Q: What chemical problem does this site pose? The target is a nuclear transport factor 2 family protein from Virgibacillus, possibly a single domain of it, and the binder is a nanobody.

Target sequence: MNRKQAYDFLTEVYQEILVAMRIEKIPYYFSKNYIQTTDGVSSNITEFTNHISALNEVVNSISISPFYDFLFDEKKQTVTLRYTVAVDKIDGNTGEIEVIAIFELSDNLILRCNEQSCPLNQDEELKQLAKINY

Starting nanobody: QVQLVESGGGVVQAGGSLRLSCAASGSISNAFILAWYRQAPGNVRRLVAAIYPRFGFANYEDSVRGRFTISRDNAENTVSLQMNSLKPEDTAIYYCNVDFGGGSRRGSYDSWGQGTQVTVSS

Backbone model:
């Protein structure tokens, strides 16, 4: 892929797989040998698919920001990107998470992802503890 | 949502060839994915081949790679599957699919055809 193709491809992947949770489309975008590492925990393609299915049971919606740091090495077919995830849970709770991710592409599929996440509502938990005293 | 009509199915001997065609009632130029699926009796629908119009590449199930070729014609609003070196395990109902994206978790904007039977005899 070139840089424009990689950006549009990953945008489509996030829209279809994470936001819409179209798990039947995972083979369109991910290698059968896919490994995802999130905060040091690795999952294969089967475990990844099961995780997306499990999200369907606990969230009303997920949305993502545009990628605001998108770096592409065309020779290595490797993407680094940052974005924010907004989650609306079935129980009415909401959360926001900043993600930095590295994707390795092979044969126009995602072969590997290594990502770190940072919940943006840490102060919200501390605020809830402070409210107990009121 | 477009209507899809598959054609070109039939009975063929092993080692033979068939060309499936899918005619769309409207434009497919904005589709995210144009695909062929197949379903053998008692099995789920499985992806056979896909074209990604925005990126200009194709992907294939491993068992058909090198034997099958997916193509499109934007002017005719058609998707085709050239199937060569057919094997008895290729026997299935073949479905055309057009995915326009933007679907919901339970609803989809993608369209399906009625299917066309392919039977490969040994």
């Amino acid at each position: 892929m070139n840089r424009k193709q990689a950006y549009d491809f990953l945008t489509e992947v996030y829209q279809e797989i994470l936001v819409a949770m179209r798990i039947e489309k995972i083979p369109y975008y991910f290698s059968k040998n896919y490994i995802q590492t999130t905060d040091g925990v690795s999952s294969n393609i089967t475990e990844f698919t099961n995780h997306i299915s499990a999200l369907n049971e606990v969230v009303n919606s997920i949305s993502i920001s545009p990628f605001y740091d998108f770096l592409f090495d065309e020779k290595k077919q490797t993407v680094t990107l940052r974005y924010t995830v907004a989650v609306d849970k079935i129980d009415g709770n909401t959360g926001e998470i900043e993600v930095i991710a590295i994707f390795e592409l092979s044969d126009n599929l995602i072969l590997r992802c290594n990502e770190q996440s940072c919940p943006l509502n840490q102060d919200e938990e501390l605020k809830q503890l402070a409210k107990i005293n009121y | 949502q477009v209507q899809l009509v598959e054609s070109g199915g039939g009975v063929v001997q092993a080692g033979g060839s068939l060309r499936l065609s899918c005619a769309a009632s409207g434009s497919i130029s904005n589709a995210f994915i144009l695909a062929w699926y197949r379903q053998a009796p008692g099995n789920v629908r499985r992806l056979v081949a896909a074209i990604y119009p925005r990126f200009g590449f194709a992907n294939y199930e491993d068992s058909v790679r090198g034997r099958f070729t997916i193509s499109r014609d934007n002017a005719e609003n058609t998707v085709s599957l050239q199937m060569n070196s057919l094997k008895p395990e290729d026997t299935a109902i073949y479905y055309c699919n057009v995915d326009f994206g933007g679907g919901s978790r339970r609803g989809s904007y993608d369209s399906w055809g009625q299917g066309t039977q392919v039977t490969v005899s040994s």

A: The site mixes aromatic and other greasy side chains with acids and bases, mostly on helices and loops. A binder has to cover the greasy parts without burying charges that lack partners. All structures and outcomes here are computed, and none has been confirmed by experiment. Numbering runs sequentially along each chain.

Q: The first trial edits the binder's CDR2: Y to D at position 52 and F to G at position 57. The starting design has no reliable placement, so neither ring has known contacts. How would you characterise the outcome?

A: Predicted binding is impaired, and the placement stays uncertain. Losing two rings may remove useful greasy surface, but their effects can't be separated.

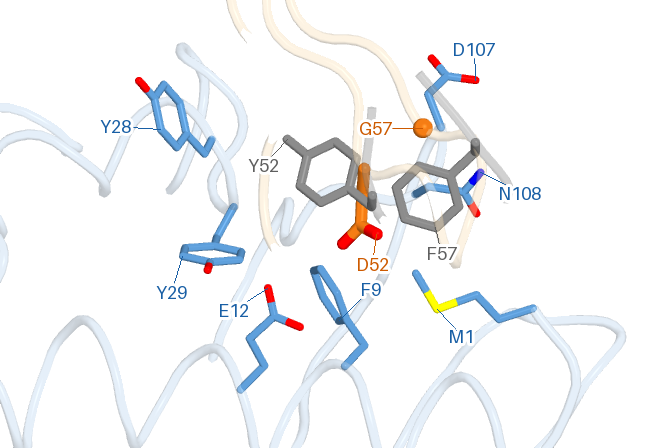
Y to D at position 52 and F to G at position 57 near target F9, Y28 and Y29, with old side chains gray, new ones orange and target residues blue. These views use one predicted model apiece and draw its polar contacts as dashes; the text counts only contacts that most of the models share.

Q: Take I to A at position 33, in CDR1, also without known contacts. Is that better, worse or the same?

A: Worse, by prediction. Alanine offers less hydrophobic surface, though with no trustworthy pose that explanation is a guess.

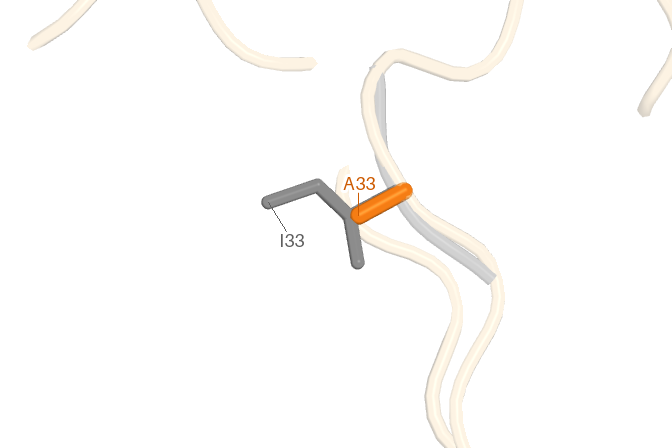
I to A at position 33, with the old binder overlaid on the new pose and no target residue close enough to draw.

Q: Is F to W at position 55, in CDR2, harmful or helpful? Again the old contacts are unknown.

A: Harmful, as modelled. The larger ring still gives no dependable pose, so contacts can't say why.

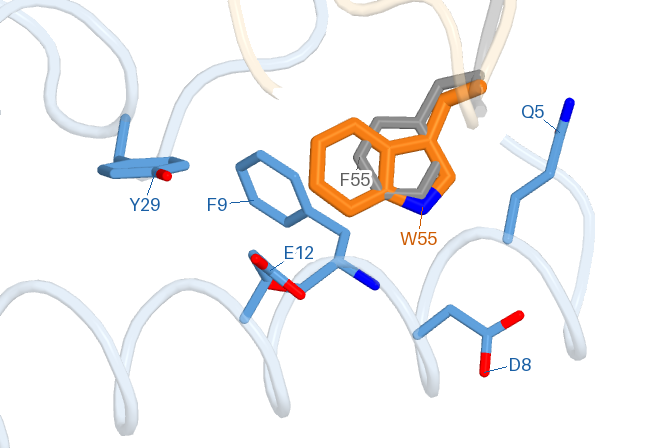
F to W at position 55, near target Q5, D8, F9 and E12.

Q: What affinity change is expected for N to L at position 59, another CDR2 residue without an established partner?

A: A predicted decrease, with the placement still unresolved. Leucine can't make the amide's hydrogen bonds, which may matter. The starting design remains the running best.

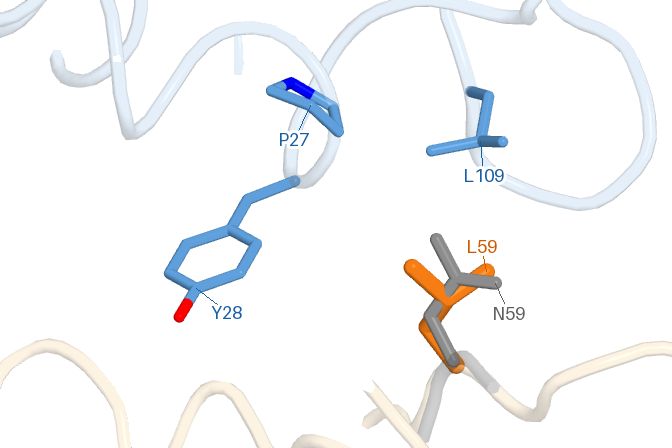
N to L at position 59, near target P27, Y28 and L109.

Q: Would I regret ordering R to G at position 106, in CDR3? The arginine has no known contacts either.

A: No, predicted binding improves greatly, and this becomes the running best. A credible pose appears, although the glycine only grazes target A20. Perhaps shedding a bulky charge, or gaining flexibility, lets the loop settle.

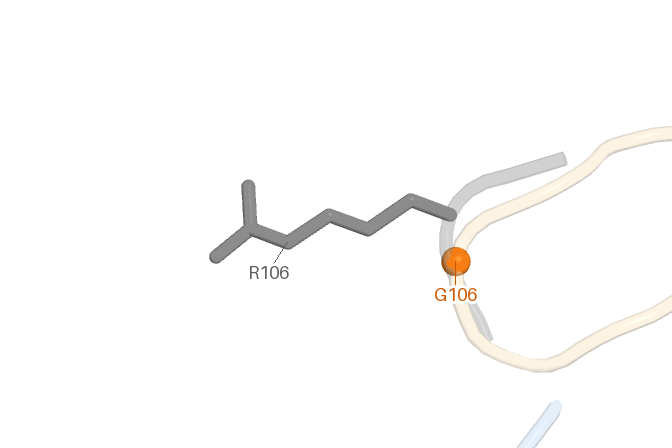
R to G at position 106, with no target residue close enough to draw.

Q: On that design, CDR3 takes N to F at position 97 and S to W at position 108. The old residues just brush target Y28 and R22, respectively. What is the outcome?

A: Predicted binding is severely impaired, and the pose becomes unreliable. There may be no room for one or both rings.

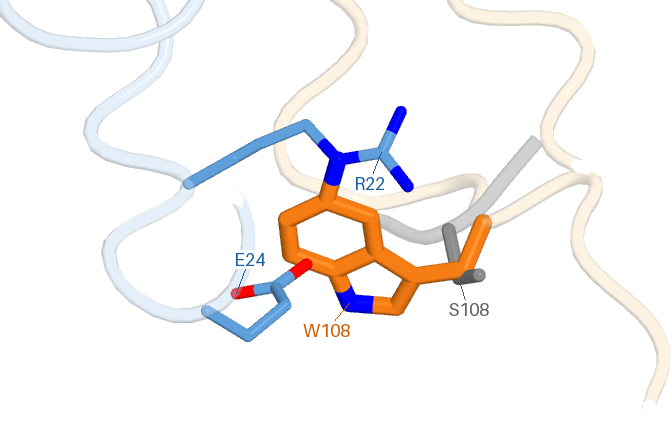
S to W at position 108, near target R22 and E24.

Q: Binder F57 rests against target M1, F9 and N108. How does F to I at position 57 compare with the running best?

A: It is predicted to be worse. Isoleucine keeps those partners and adds target Q5. New contacts also form elsewhere, while binder G102 loses its backbone hydrogen bond to target E16. A flat ring may fit here better than a branched chain, even with fewer partners.

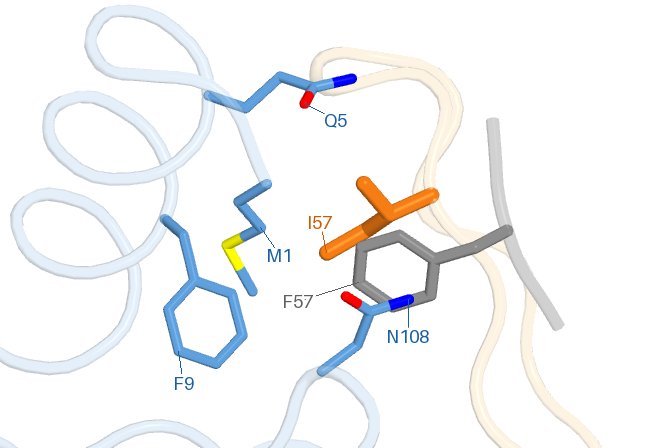
F to I at position 57, near target M1, Q5, F9 and N108.

Q: Binder F32, in CDR1, lies against target E12 and E16. Does F to L at position 32 help or harm?

A: It helps in the prediction and is carried forward. Leucine touches the same two glutamates, so the contacts don't explain the gain. Possibly a large greasy ring is a poor neighbour for acids that prefer water.

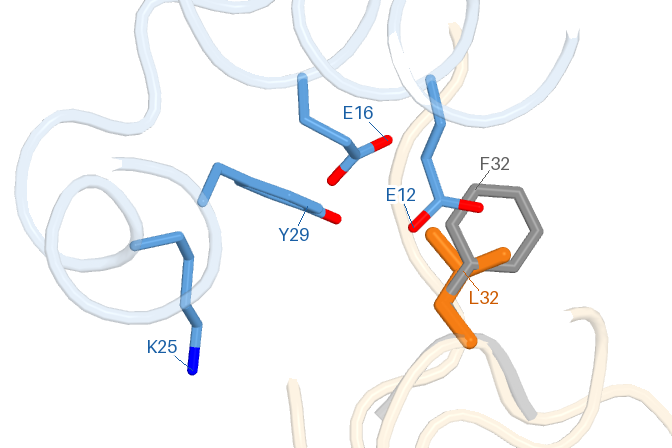
F to L at position 32, near target E12 and E16.

Q: Next come L to G at position 32 and F to I at position 55. The leucine touches those glutamates, while F55 contacts target D8, F9 and E12 and makes a backbone hydrogen bond to Q5. What should happen to affinity?

A: An increase is predicted, giving a new running best. G32 only skims target E12, and I55 packs against Q5, D8 and F9. Binder Y52 gains target Y29, and binder G56 and N59 hydrogen-bond to target Q5 and the D107 backbone, respectively, though binder R54 loses its salt bridge with E12. Less bulk may let CDR2 seat better, but neither edit can take the credit alone.

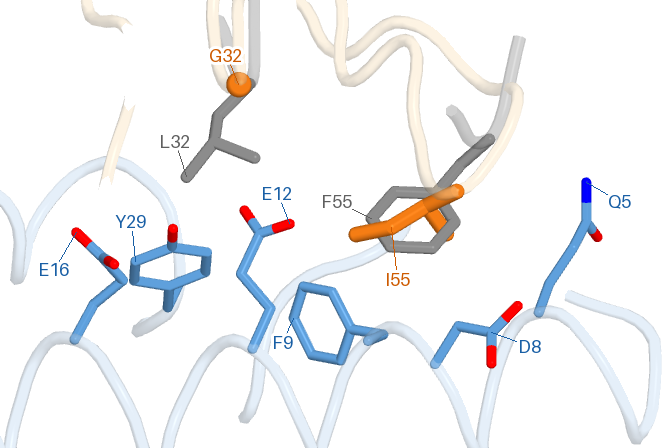
L to G at position 32 and F to I at position 55, near target Q5, D8, F9, E12 and E16.

Q: Binder Y52 lies against target Y28 and Y29 and hydrogen-bonds to the Y28 backbone. Would I regret Y to I at position 52?

A: Probably, since predicted binding gets far worse. Isoleucine touches target F9 and Y29 but leaves Y28. Binder A35 loses Y28 too, and the hydrogen bonds just gained by G56 and N59 disappear. The ring seems to hold the neighbouring contacts in place.

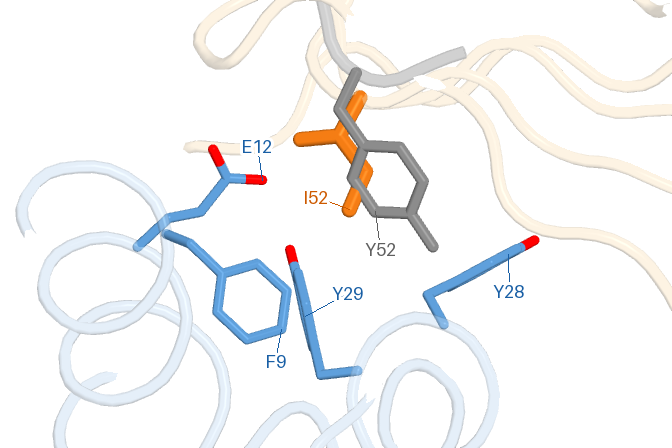
Y to I at position 52, near target F9, Y28 and Y29.

Q: Binder R105, in CDR3, packs against target M21 and N56 and hydrogen-bonds to N56 and to the backbones of N56, V59 and N60. How does R to G at position 105 turn out?

A: Predicted binding is essentially unchanged, although glycine makes no lasting contact. The arginine's bonds may only repay the cost of immobilising it and stripping away its water. The running best keeps R105.

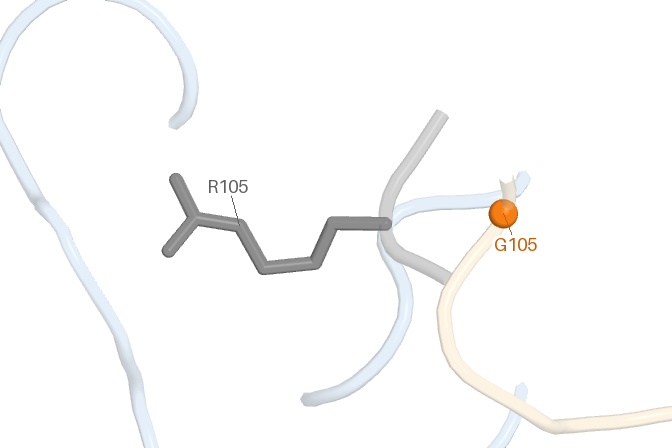
R to G at position 105, with the old binder overlaid on the new pose and no target residue close enough to draw.

Q: Binder A35, in CDR1, sits against target Y28. Is A to M at position 35 better, worse or the same?

A: Far worse, as modelled. Methionine still touches Y28, but binder A50 loses it, and binder N59 shifts from target D107 to N108 and L109. The longer chain probably crowds the space around the tyrosine.

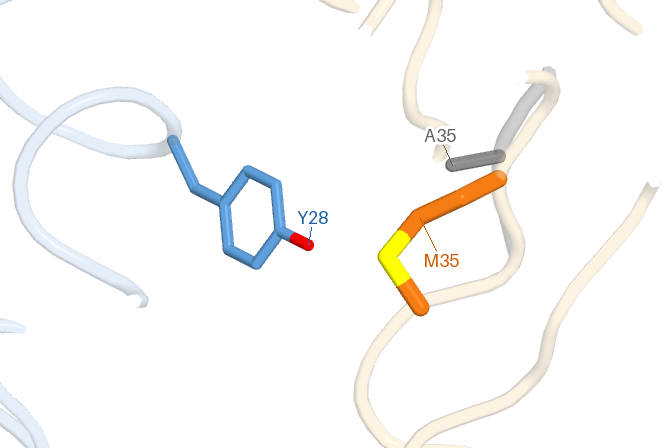
A to M at position 35, beside target Y28.

Q: Consider F to Y at position 57 with S to D at position 108. F57 covers target M1, F9 and N108, and the serine lightly touches target R22 and E24. Harmful or helpful?

A: Very harmful, by prediction, and no dependable pose remains. The hydroxyl may disturb a greasy contact, or the aspartate may repel E24. This trial can't distinguish them.

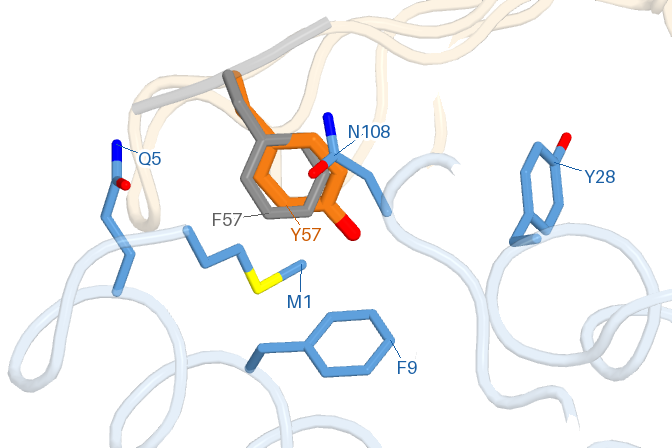
F to Y at position 57, near target M1, F9 and N108.

Q: Binder Y109, in CDR3, has no consistent target contact. What affinity change is expected from Y to Q at position 109?

A: None to speak of is predicted. Glutamine merely brushes target R22, suggesting a peripheral position. The edit isn't kept.

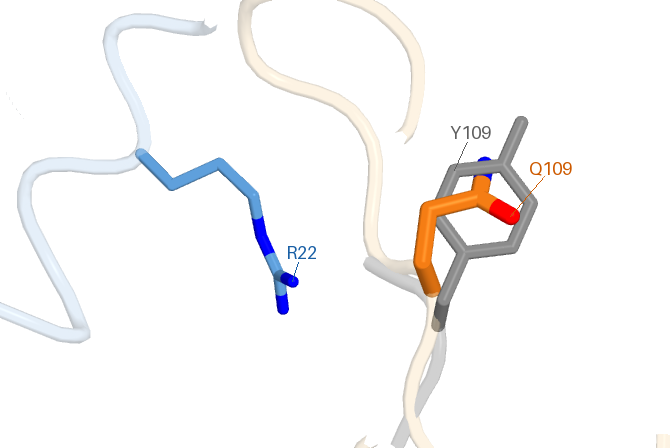
Y to Q at position 109, near target R22.

Q: Would I regret I to R at position 55 together with F to Y at position 57? I55 touches target Q5, D8 and F9, and F57 touches M1, F9 and N108.

A: Probably, as predicted binding falls steeply. R55 keeps F9 and forms a salt bridge with E12, but leaves Q5 and D8, while Y57 loses F9. Binder position 52 loses target Y29, and G56 loses its bond to Q5. The salt bridge apparently can't make up for the disrupted packing. Both designs with Y57 fare badly, but each carries a second edit.

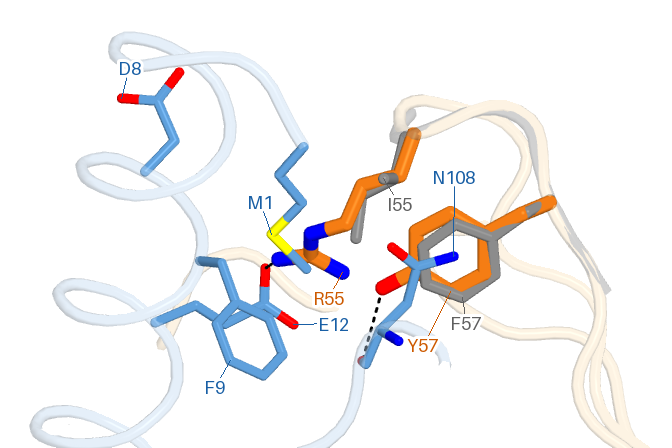
I to R at position 55 and F to Y at position 57, with the old binder overlaid on the new pose, near target M1, D8, F9, E12 and N108.

Q: How would you characterise Y to F at position 52? The tyrosine packs against target Y28 and Y29 and bonds to the Y28 backbone.

A: Predicted binding improves, making this the running best. Phenylalanine keeps both tyrosines and adds target E12. Binder N59 trades its bond to target D107 for bonds to the Y28 and N108 backbones, and binder A58 also bonds to N108. Binder D62 is no longer close to the like charge of D107. Set beside isoleucine, this suggests that the ring matters, while the hydroxyl's job can pass to N59.

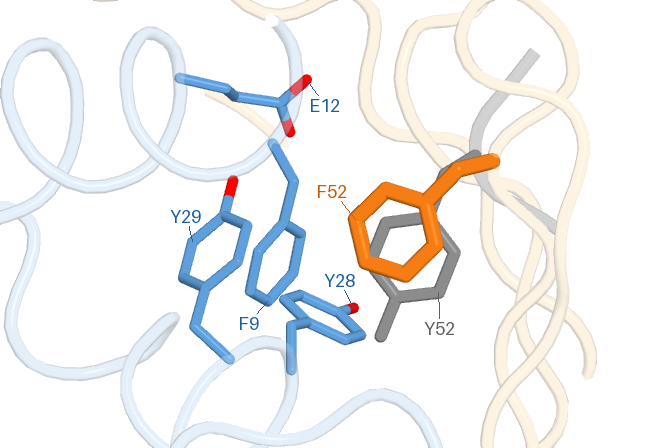
Y to F at position 52, near target E12, Y28 and Y29.

Q: Binder A50, in CDR2, touches target Y28. How does A to G at position 50 compare?

A: It is predicted to be far worse. Glycine loses steady contact, and binder N59 loses its packing and hydrogen bond with target N108. Removing the methyl probably leaves a gap beside Y28 and may loosen the backbone.

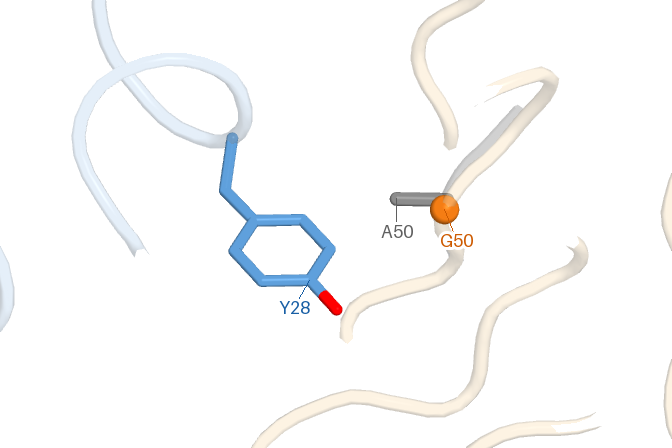
A to G at position 50, beside target Y28.

Q: Which design is best overall?

A: The one carrying F to G at position 32, Y to F at position 52, F to I at position 55 and R to G at position 106. Its interface is confidently modelled, and its predicted binding is far better than the start's.

Final nanobody: QVQLVESGGGVVQAGGSLRLSCAASGSISNAGILAWYRQAPGNVRRLVAAIFPRIGFANYEDSVRGRFTISRDNAENTVSLQMNSLKPEDTAIYYCNVDFGGGSRGGSYDSWGQGTQVTVSS

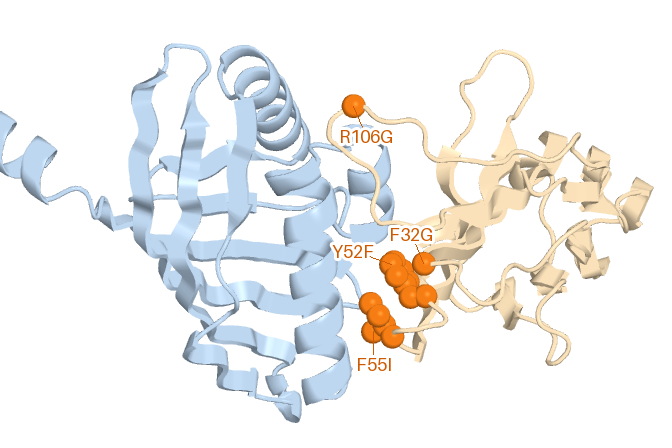
The whole final complex, with the target pale blue, the binder pale orange and side chains that differ from the start as orange spheres.

Q: What does this target want from a binder?

A: The predictions favor a close fit around target Y28, supplied by binder I33, A35, Y37, L47, A50 and F52. Alanine suits positions 35 and 50, and a ring without a hydroxyl suits 52. Target F9 is covered by I55 and F57, with phenylalanine the best residue tried at 57. The amide at 59 ties together the target's Y28 and N108 backbones. Around this core, binder D62, R65 and D99 form salt bridges with target K32, D107 and the R22 and K25 pair, respectively, though no trial tests them.

The predictions also favor glycine at binder position 106 and less bulk at 32, while 105 and 109 tolerate the edits tried. They weigh against crowding or hollowing out the space around target Y28, removing the rings at 52 and 57, and giving up packing to gain a salt bridge.